# Designing a minibinder against MsrB

The target was peptide methionine sulfoxide reductase MsrB.

Target sequence: MSSSAAGYDLTPLTEAQREEKAASLTPEERQVLLDHGTEHPFCGTLLDNKLAGAYHCRLCDLPLFSSNSKFDSGTGWPSFFQPFDKEHIRYIEDASMGMARTEVRCVRCDSHLGHVFPDGPPPTGQRYCLNSVAMAFQENS

Starting binder sequence: RPLSPETERQIRESLRRRAERGYYSPYVLADLFDAHPDDPELGERLFEEFRRLYEEAARRRAQ

Predicted complex (target, then binder):
Amino acid sequence: MSSSAAGYDLTPLTEAQREEKAASLTPEERQVLLDHGTEHPFCGTLLDNKLAGAYHCRLCDLPLFSSNSKFDSGTGWPSFFQPFDKEHIRYIEDASMGMARTEVRCVRCDSHLGHVFPDGPPPTGQRYCLNSVAMAFQENS
Amino acid sequence: RPLSPETERQIRESLRRRAERGYYSPYVLADLFDAHPDDPELGERLFEEFRRLYEEAARRRAQ
């Protein structure tokens, strides 16, 4: 069984497991997580979230980002300068739309999250630009 | 489907603030193309506006 340094099970879901979890998704969530769509800017529910906590994969509940890394990018999408654990993120070269970008997915369920860009703030210089519908927020207790 | 006038205003204001801070990035609007594949000219117009604002702010800083 594959686990991250943070102690989470990273065993990839089977297609059947993924389909079972996806049965409860809304059409909008499916369009993003499974069909690689992007939500409209400034419409996501997590964009202005200032609470302390963690952002989990909407489909499989793997923690993906922490509020400690969230910043206001002004782009209209939730933005983070680093993931909760790099081992939880799958990175894929994306040449769609006529530009080179790096797609990011949940490593466990392969759900589309968004993209990462080299125009972020210190300390990493990275901007993970993510769809709100791809994540569920869990407030620190 | 087209962006609402309010959303477009929010984008323009964000670009103005970035330009005034001296921050240039070719990626600032990259994800907009995904969100609006039916209007590729929108991204180009907004990016040209961003470049103009950036250059104007840079000239003011050089005074």

Binding was never measured, and every structure and outcome described here came from a computational prediction.

## Helix 1, helix 2 and the loop between them

The first mutant, Y27K, exchanged an aromatic ring in helix 2 of the binder for a flexible, positively charged side chain. The starting design had no reliable placement on the target, so Y27 had no assignable partners. Predicted binding was weaker, and the starting design remained the parent sequence, meaning the best design so far, on which the next mutant was built. The mutant could not be placed reliably either, leaving no contacts to explain the result.

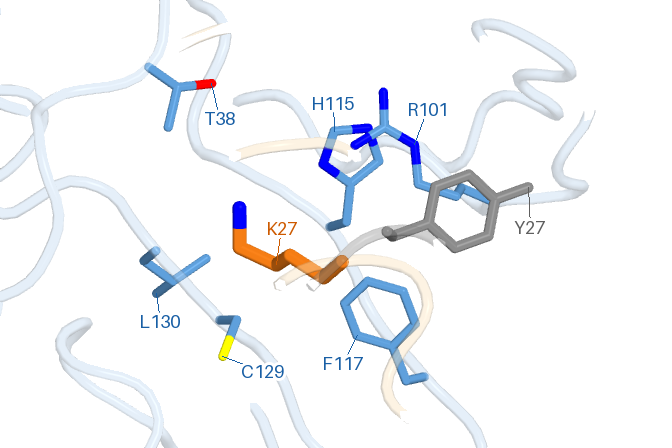
Y27K with target residues T38, R101, H115 and F117, the old binder overlaid on the new pose; in all close-ups the old side chain is gray, the new one orange and the target's residues blue. Dashes in these pictures mark polar contacts in a single prediction; only those that persist from model to model count as bonds in the text.

I11F+S25Q+A30M enlarged three side chains without known contacts, in helix 1, the connecting loop and helix 2, respectively. Predicted affinity decreased, and the set was dropped. The binder's position stayed uncertain, and the loss could not be traced to any one mutation.

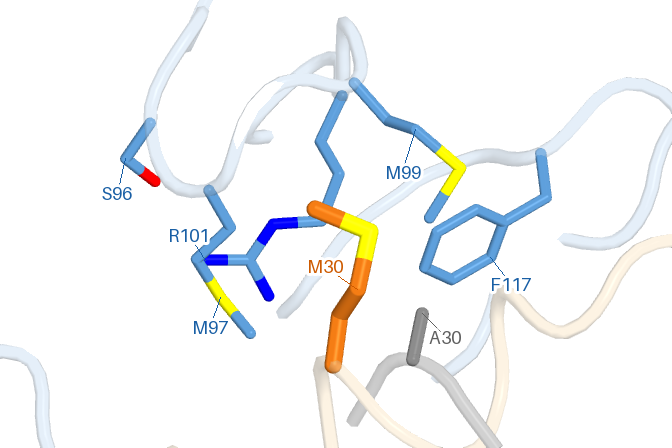
A30M with target residues S96, M97, M99, R101 and F117.

A30D changed that helix 2 alanine alone, giving it a carboxylate. This mutant was expected to be a weaker binder and was set aside. It gave no dependable contacts, although aspartate's low helix propensity relative to alanine may have contributed.

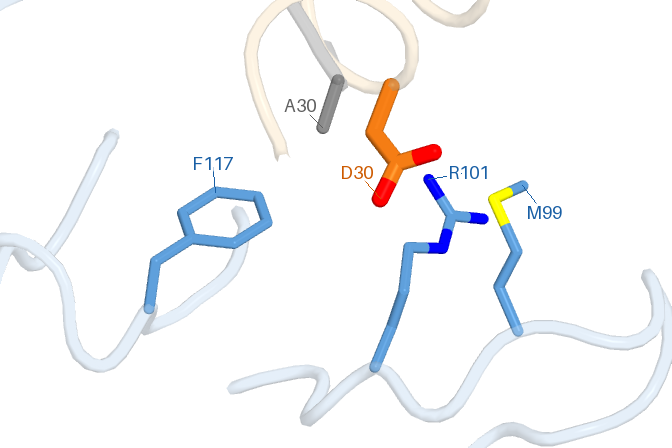
A30D with target residues M99, R101 and F117.

R18E+D31L+F33L reversed a charge in helix 1 and replaced an acid and an aromatic residue in helix 2 with leucines. None of the three had established partners. Predicted binding weakened, so the parent sequence was kept. With the placement still in doubt, the effects of charge and shape could not be separated.

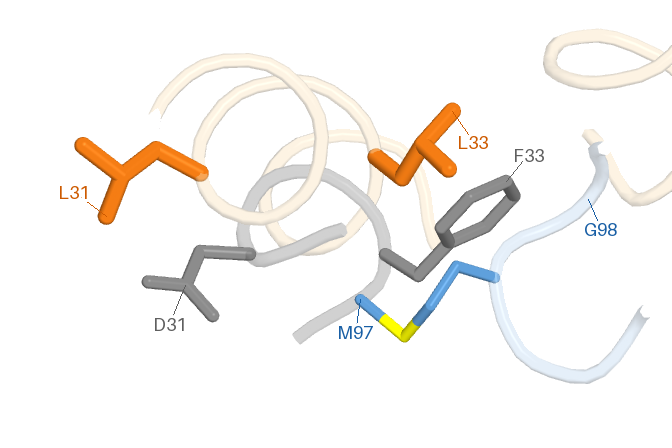
D31L and F33L with target residues M97 and G98, the old binder overlaid on the new pose.

S25Y replaced the small loop serine, whose partners were undefined, with a bulky aromatic residue. Predicted binding was weaker than for the parent sequence, and the docking remained unresolved. Both mutants that enlarged position 25 were rejected, which could reflect a need for a small residue, though only this one tested the position alone.

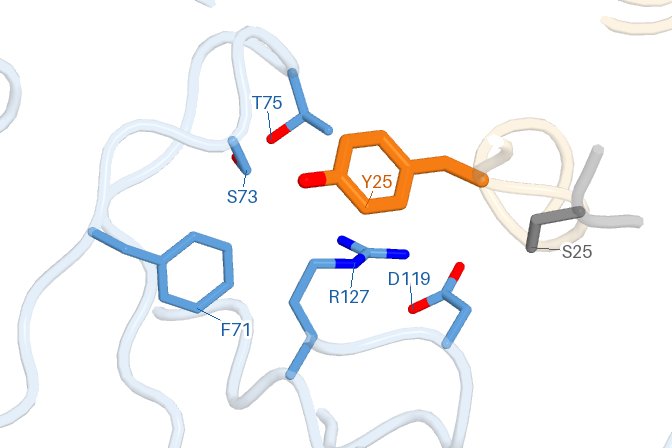
S25Y with target residues F71, S73, T75, D119 and R127.

Q10Y put an aromatic ring in place of a helix 1 glutamine with no assigned contacts. Predicted affinity decreased, and glutamine stayed. No trustworthy arrangement of the two chains emerged to show why.

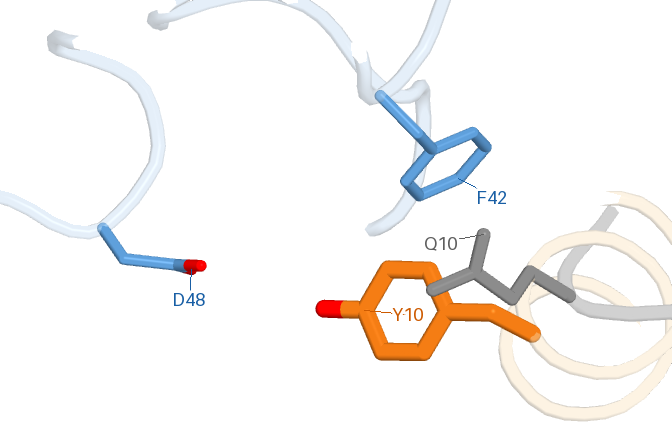
Q10Y with target residues F42 and D48.

Q10R gave the same position a long, positively charged side chain. Predicted binding was essentially unchanged, and the mutation was not adopted. The binder still lacked a settled position. Arginine, like glutamine, is flexible and polar, which may be why it was tolerated better than tyrosine.

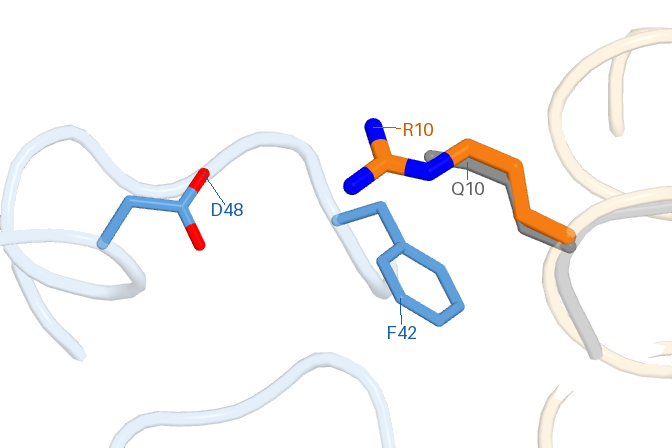
Q10R with target residues F42 and D48.

V28D turned a hydrophobic helix 2 residue, again without defined partners, into an acid. The mutant was expected to be a weaker binder and was discarded. Its contacts could not be assigned, so the cause remained open.

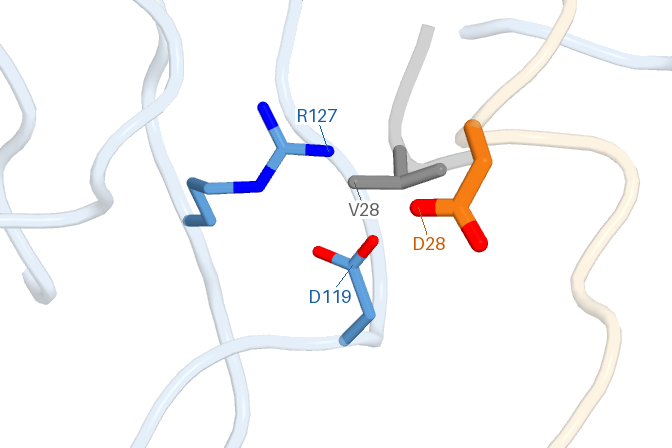
V28D with target residues D119 and R127.

I11M swapped a branched helix 1 side chain, with no known target contacts, for an unbranched one of similar volume. Predicted binding was far stronger, and this mutant became the parent sequence. The binder now had a credible position on the target, with its M11 resting against target F42. Methionine is flexible and its sulfur interacts favorably with aromatic rings, so it may have fitted F42 in a way that let the rest of the interface settle.

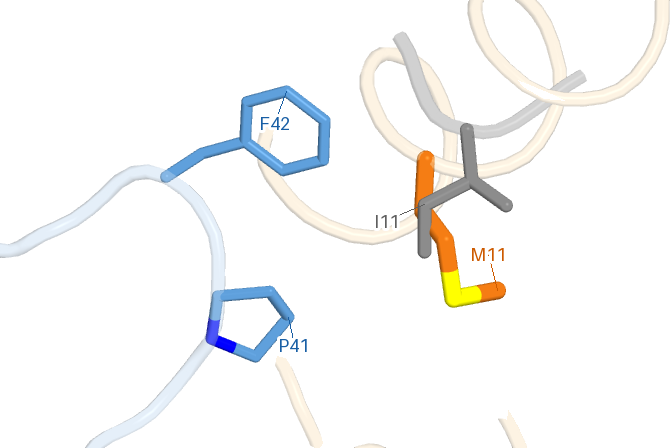
I11M with target residues P41 and F42.

## Helix 2 and its target partners

D34P placed a proline in helix 2. In the new parent sequence, binder D34 lay against target T38 and W77 and formed a salt bridge with target R101. Predicted affinity decreased sharply, and aspartate was retained. The mutant could no longer be placed reliably on the target. Proline lacks both the negative charge and the backbone amide hydrogen that a helix relies on, so the lost salt bridge, a distorted helix or both could have been responsible.

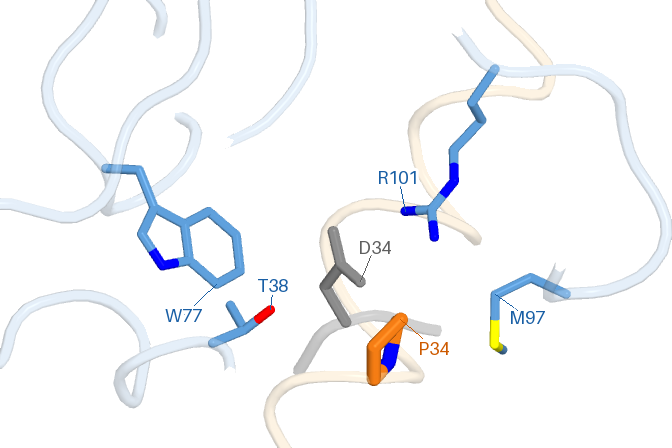
D34P with target residues T38, W77, M97 and R101.

Y27N substituted a short amide for the tyrosine that leaned on target F117, P118 and D119. The modelled interface deteriorated severely, and the mutation was rejected. Here too the binder lost its defined position. Asparagine was probably too small and polar to cover the phenylalanine and proline, both of which pair well with an aromatic ring.

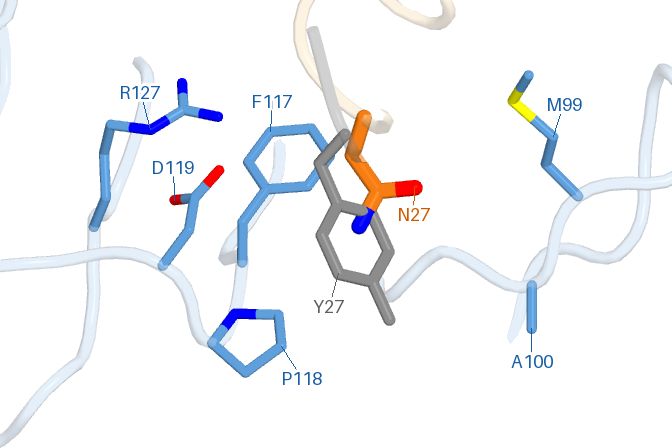
Y27N with target residues M99, F117, P118 and D119.

L29K introduced a positive charge at a helix 2 leucine that touched target M99. Predicted affinity held about steady, and the parent sequence kept its leucine. Binder K29 still met M99, suggesting that the hydrocarbon part of lysine could stand in for leucine while its charged tip stayed in water.

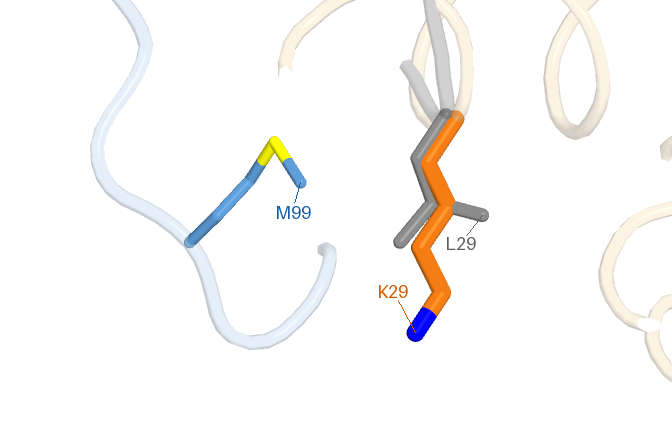
L29K with target residue M99.

## Helix 1, the loops and the target patches at H40 and F117

E13R reversed the charge of a helix 1 residue that made no persistent contact with the target. Predicted binding was stronger, and E13R joined I11M in the parent sequence. Binder R13 had no lasting target partner either, so contacts did not explain the gain. An effect on helix stability or on longer-range electrostatics was possible.

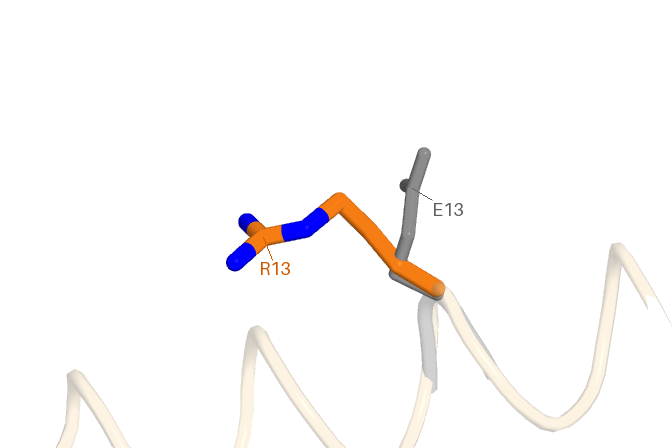
E13R, with no target residue near enough to be drawn.

P2Y+L3K+Y27F altered the N-terminal loop and removed the hydroxyl from position 27. Binder P2 had only grazed target H40, binder L3 had sat against target H40 and P41, and binder Y27 had covered target F117, P118 and D119. The combination was expected to be a much weaker binder and was dropped.

Binder Y2 now rested on H40 and binder M11 gained contact with P41, but K3 held on to neither of leucine's partners. The ring of F27 kept F117 and P118 while losing D119. Losing the hydrophobic contact at position 3 was a plausible cause, although the missing hydroxyl or the replaced proline could also have mattered.

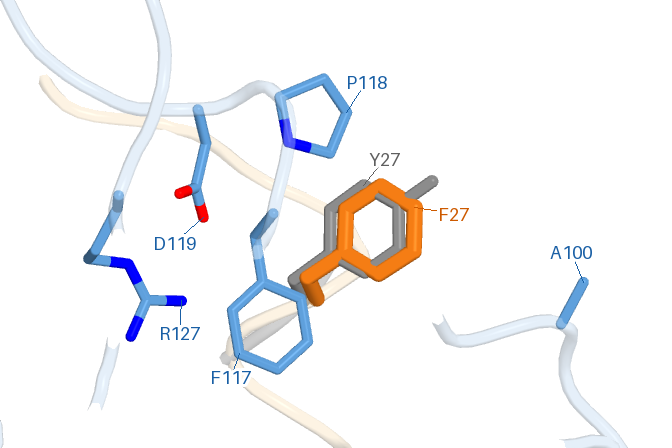
Y27F with target residues A100, F117, P118, D119 and R127.

R1Q+P2T+M11I changed the first two loop residues and restored the original isoleucine in helix 1. Binder R1 had made a backbone hydrogen bond to target H40, P2 had brushed the same histidine, and M11 had contacted target F42. Predicted affinity decreased greatly, leaving the parent sequence in place.

Binder Q1 lay against H40 without the hydrogen bond, T2 made only glancing contact with it, and I11 touched both P41 and F42 of the target. Given the earlier effect of I11M alone, the reversal was a reasonable suspect, with fit perhaps counting for more than an additional neighbor. This mutant did not separate it from the loop changes, however.

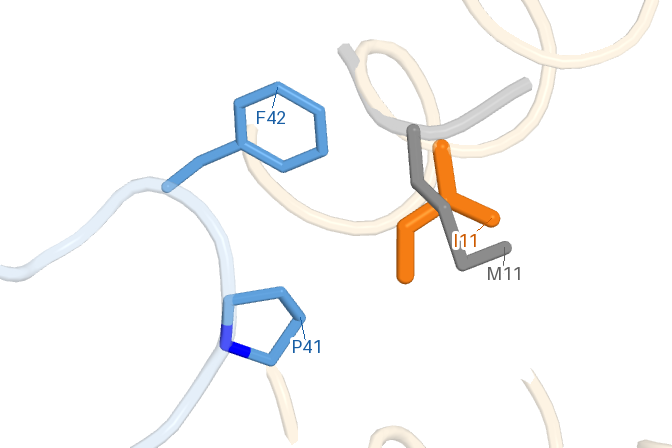
M11I with target residues P41 and F42.

R1P+Y23F+R45E put proline at the N-terminus, removed a hydroxyl in the loop between helices 1 and 2, and reversed a charge in helix 3. Of the old residues, only R1 had a consistent target contact, its backbone hydrogen bond to H40. The modelled interface improved, and all three mutations entered the parent sequence.

Binder P1 preserved the hydrogen bond, showing that this backbone contact did not require arginine. Binder F23 came to rest against target D119, binder Y27 lost its contact with that aspartate, and E45 found no steady partner. The loop may have settled more favorably around D119, but no single mutation could be credited.

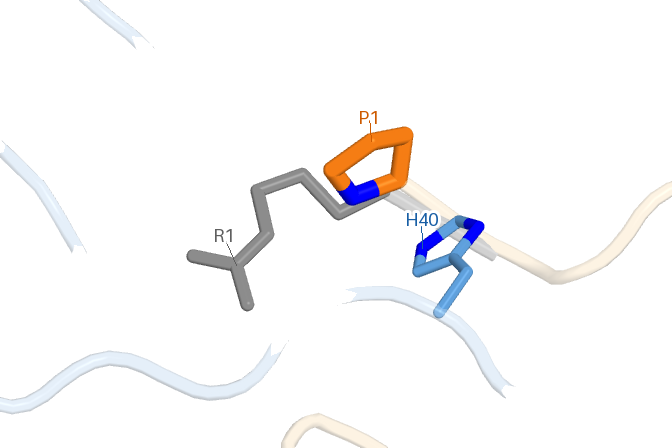
R1P with target residue H40.

Y27Q replaced the helix 2 tyrosine, which by then contacted target M99, F117 and P118, with an amide longer than asparagine. Predicted binding was far weaker, and tyrosine was kept. Binder Q27 reached target F117, P118 and D119, but binder R18 now lay close to the like charge of target R127, and binder T7 lost contact with target P41. These distant changes suggested that the ring had helped to orient the whole binder, a role that a flexible polar side chain apparently could not fill.

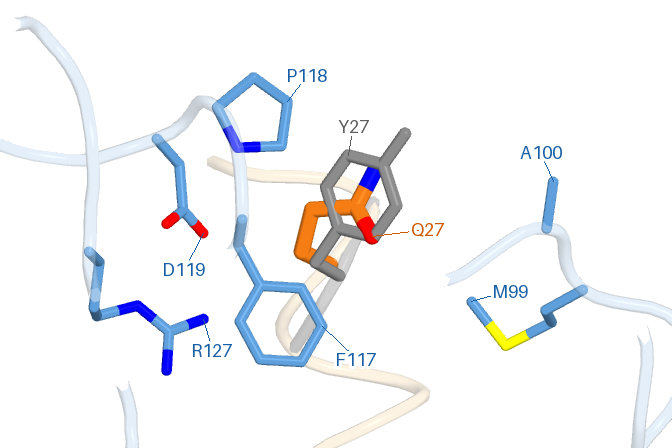
Y27Q with target residues M99, F117, P118, D119 and R127.

## The whole interface

The best design overall carried R1P+I11M+E13R+Y23F+R45E. It was expected to be a far stronger binder than the starting design, and its interface was predicted with confidence.

Final binder sequence: PPLSPETERQMRRSLRRRAERGFYSPYVLADLFDAHPDDPELGEELFEEFRRLYEEAARRRAQ

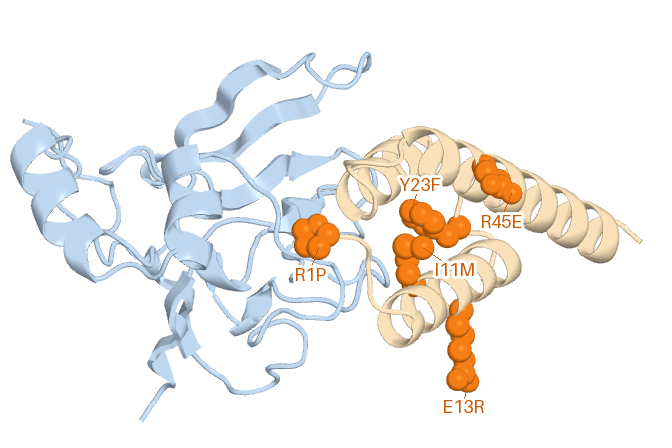
The final complex, with the target in pale blue, the binder in pale orange and the side chains that differ from the start as orange spheres.

Along the target's H40, P41 and F42 loop, the predictions favored mainly nonpolar packing. Methionine at binder position 11, against F42, gave the largest isolated gain. Binder Q10 shared that ring, T7 and A35 met P41, and L3 covered H40 and P41, while the backbone at position 1 hydrogen-bonded to H40.

On helix 2, the predictions favored tyrosine at position 27, against target M99, F117 and P118, and aspartate at position 34, paired with target R101 beside T38 and W77. Around them, binder L29, A30 and F33 offered hydrophobic surfaces to target M99, F117 and M97, respectively, and binder D31 formed a salt bridge with target R127. Binder S14 and R18 hydrogen-bonded to the target backbone at G74 and S73, while binder F23 and a small, hydrogen-bonding S25 met target D119. Most of these supporting contacts were not tested individually in a well-placed binder. Arginine was preferred to glutamate at binder position 13 despite having no steady partner, and position 29 tolerated lysine.

The predictions argued most strongly against polar, nonaromatic residues at position 27 and proline at position 34. Lysine at position 3 and a return to isoleucine at position 11 were suspect, though each came with other mutations. Aspartate at position 28 or 30 and tyrosine at position 10 or 25 were also disfavored, on the more limited evidence of a binder that had no defined position on the target.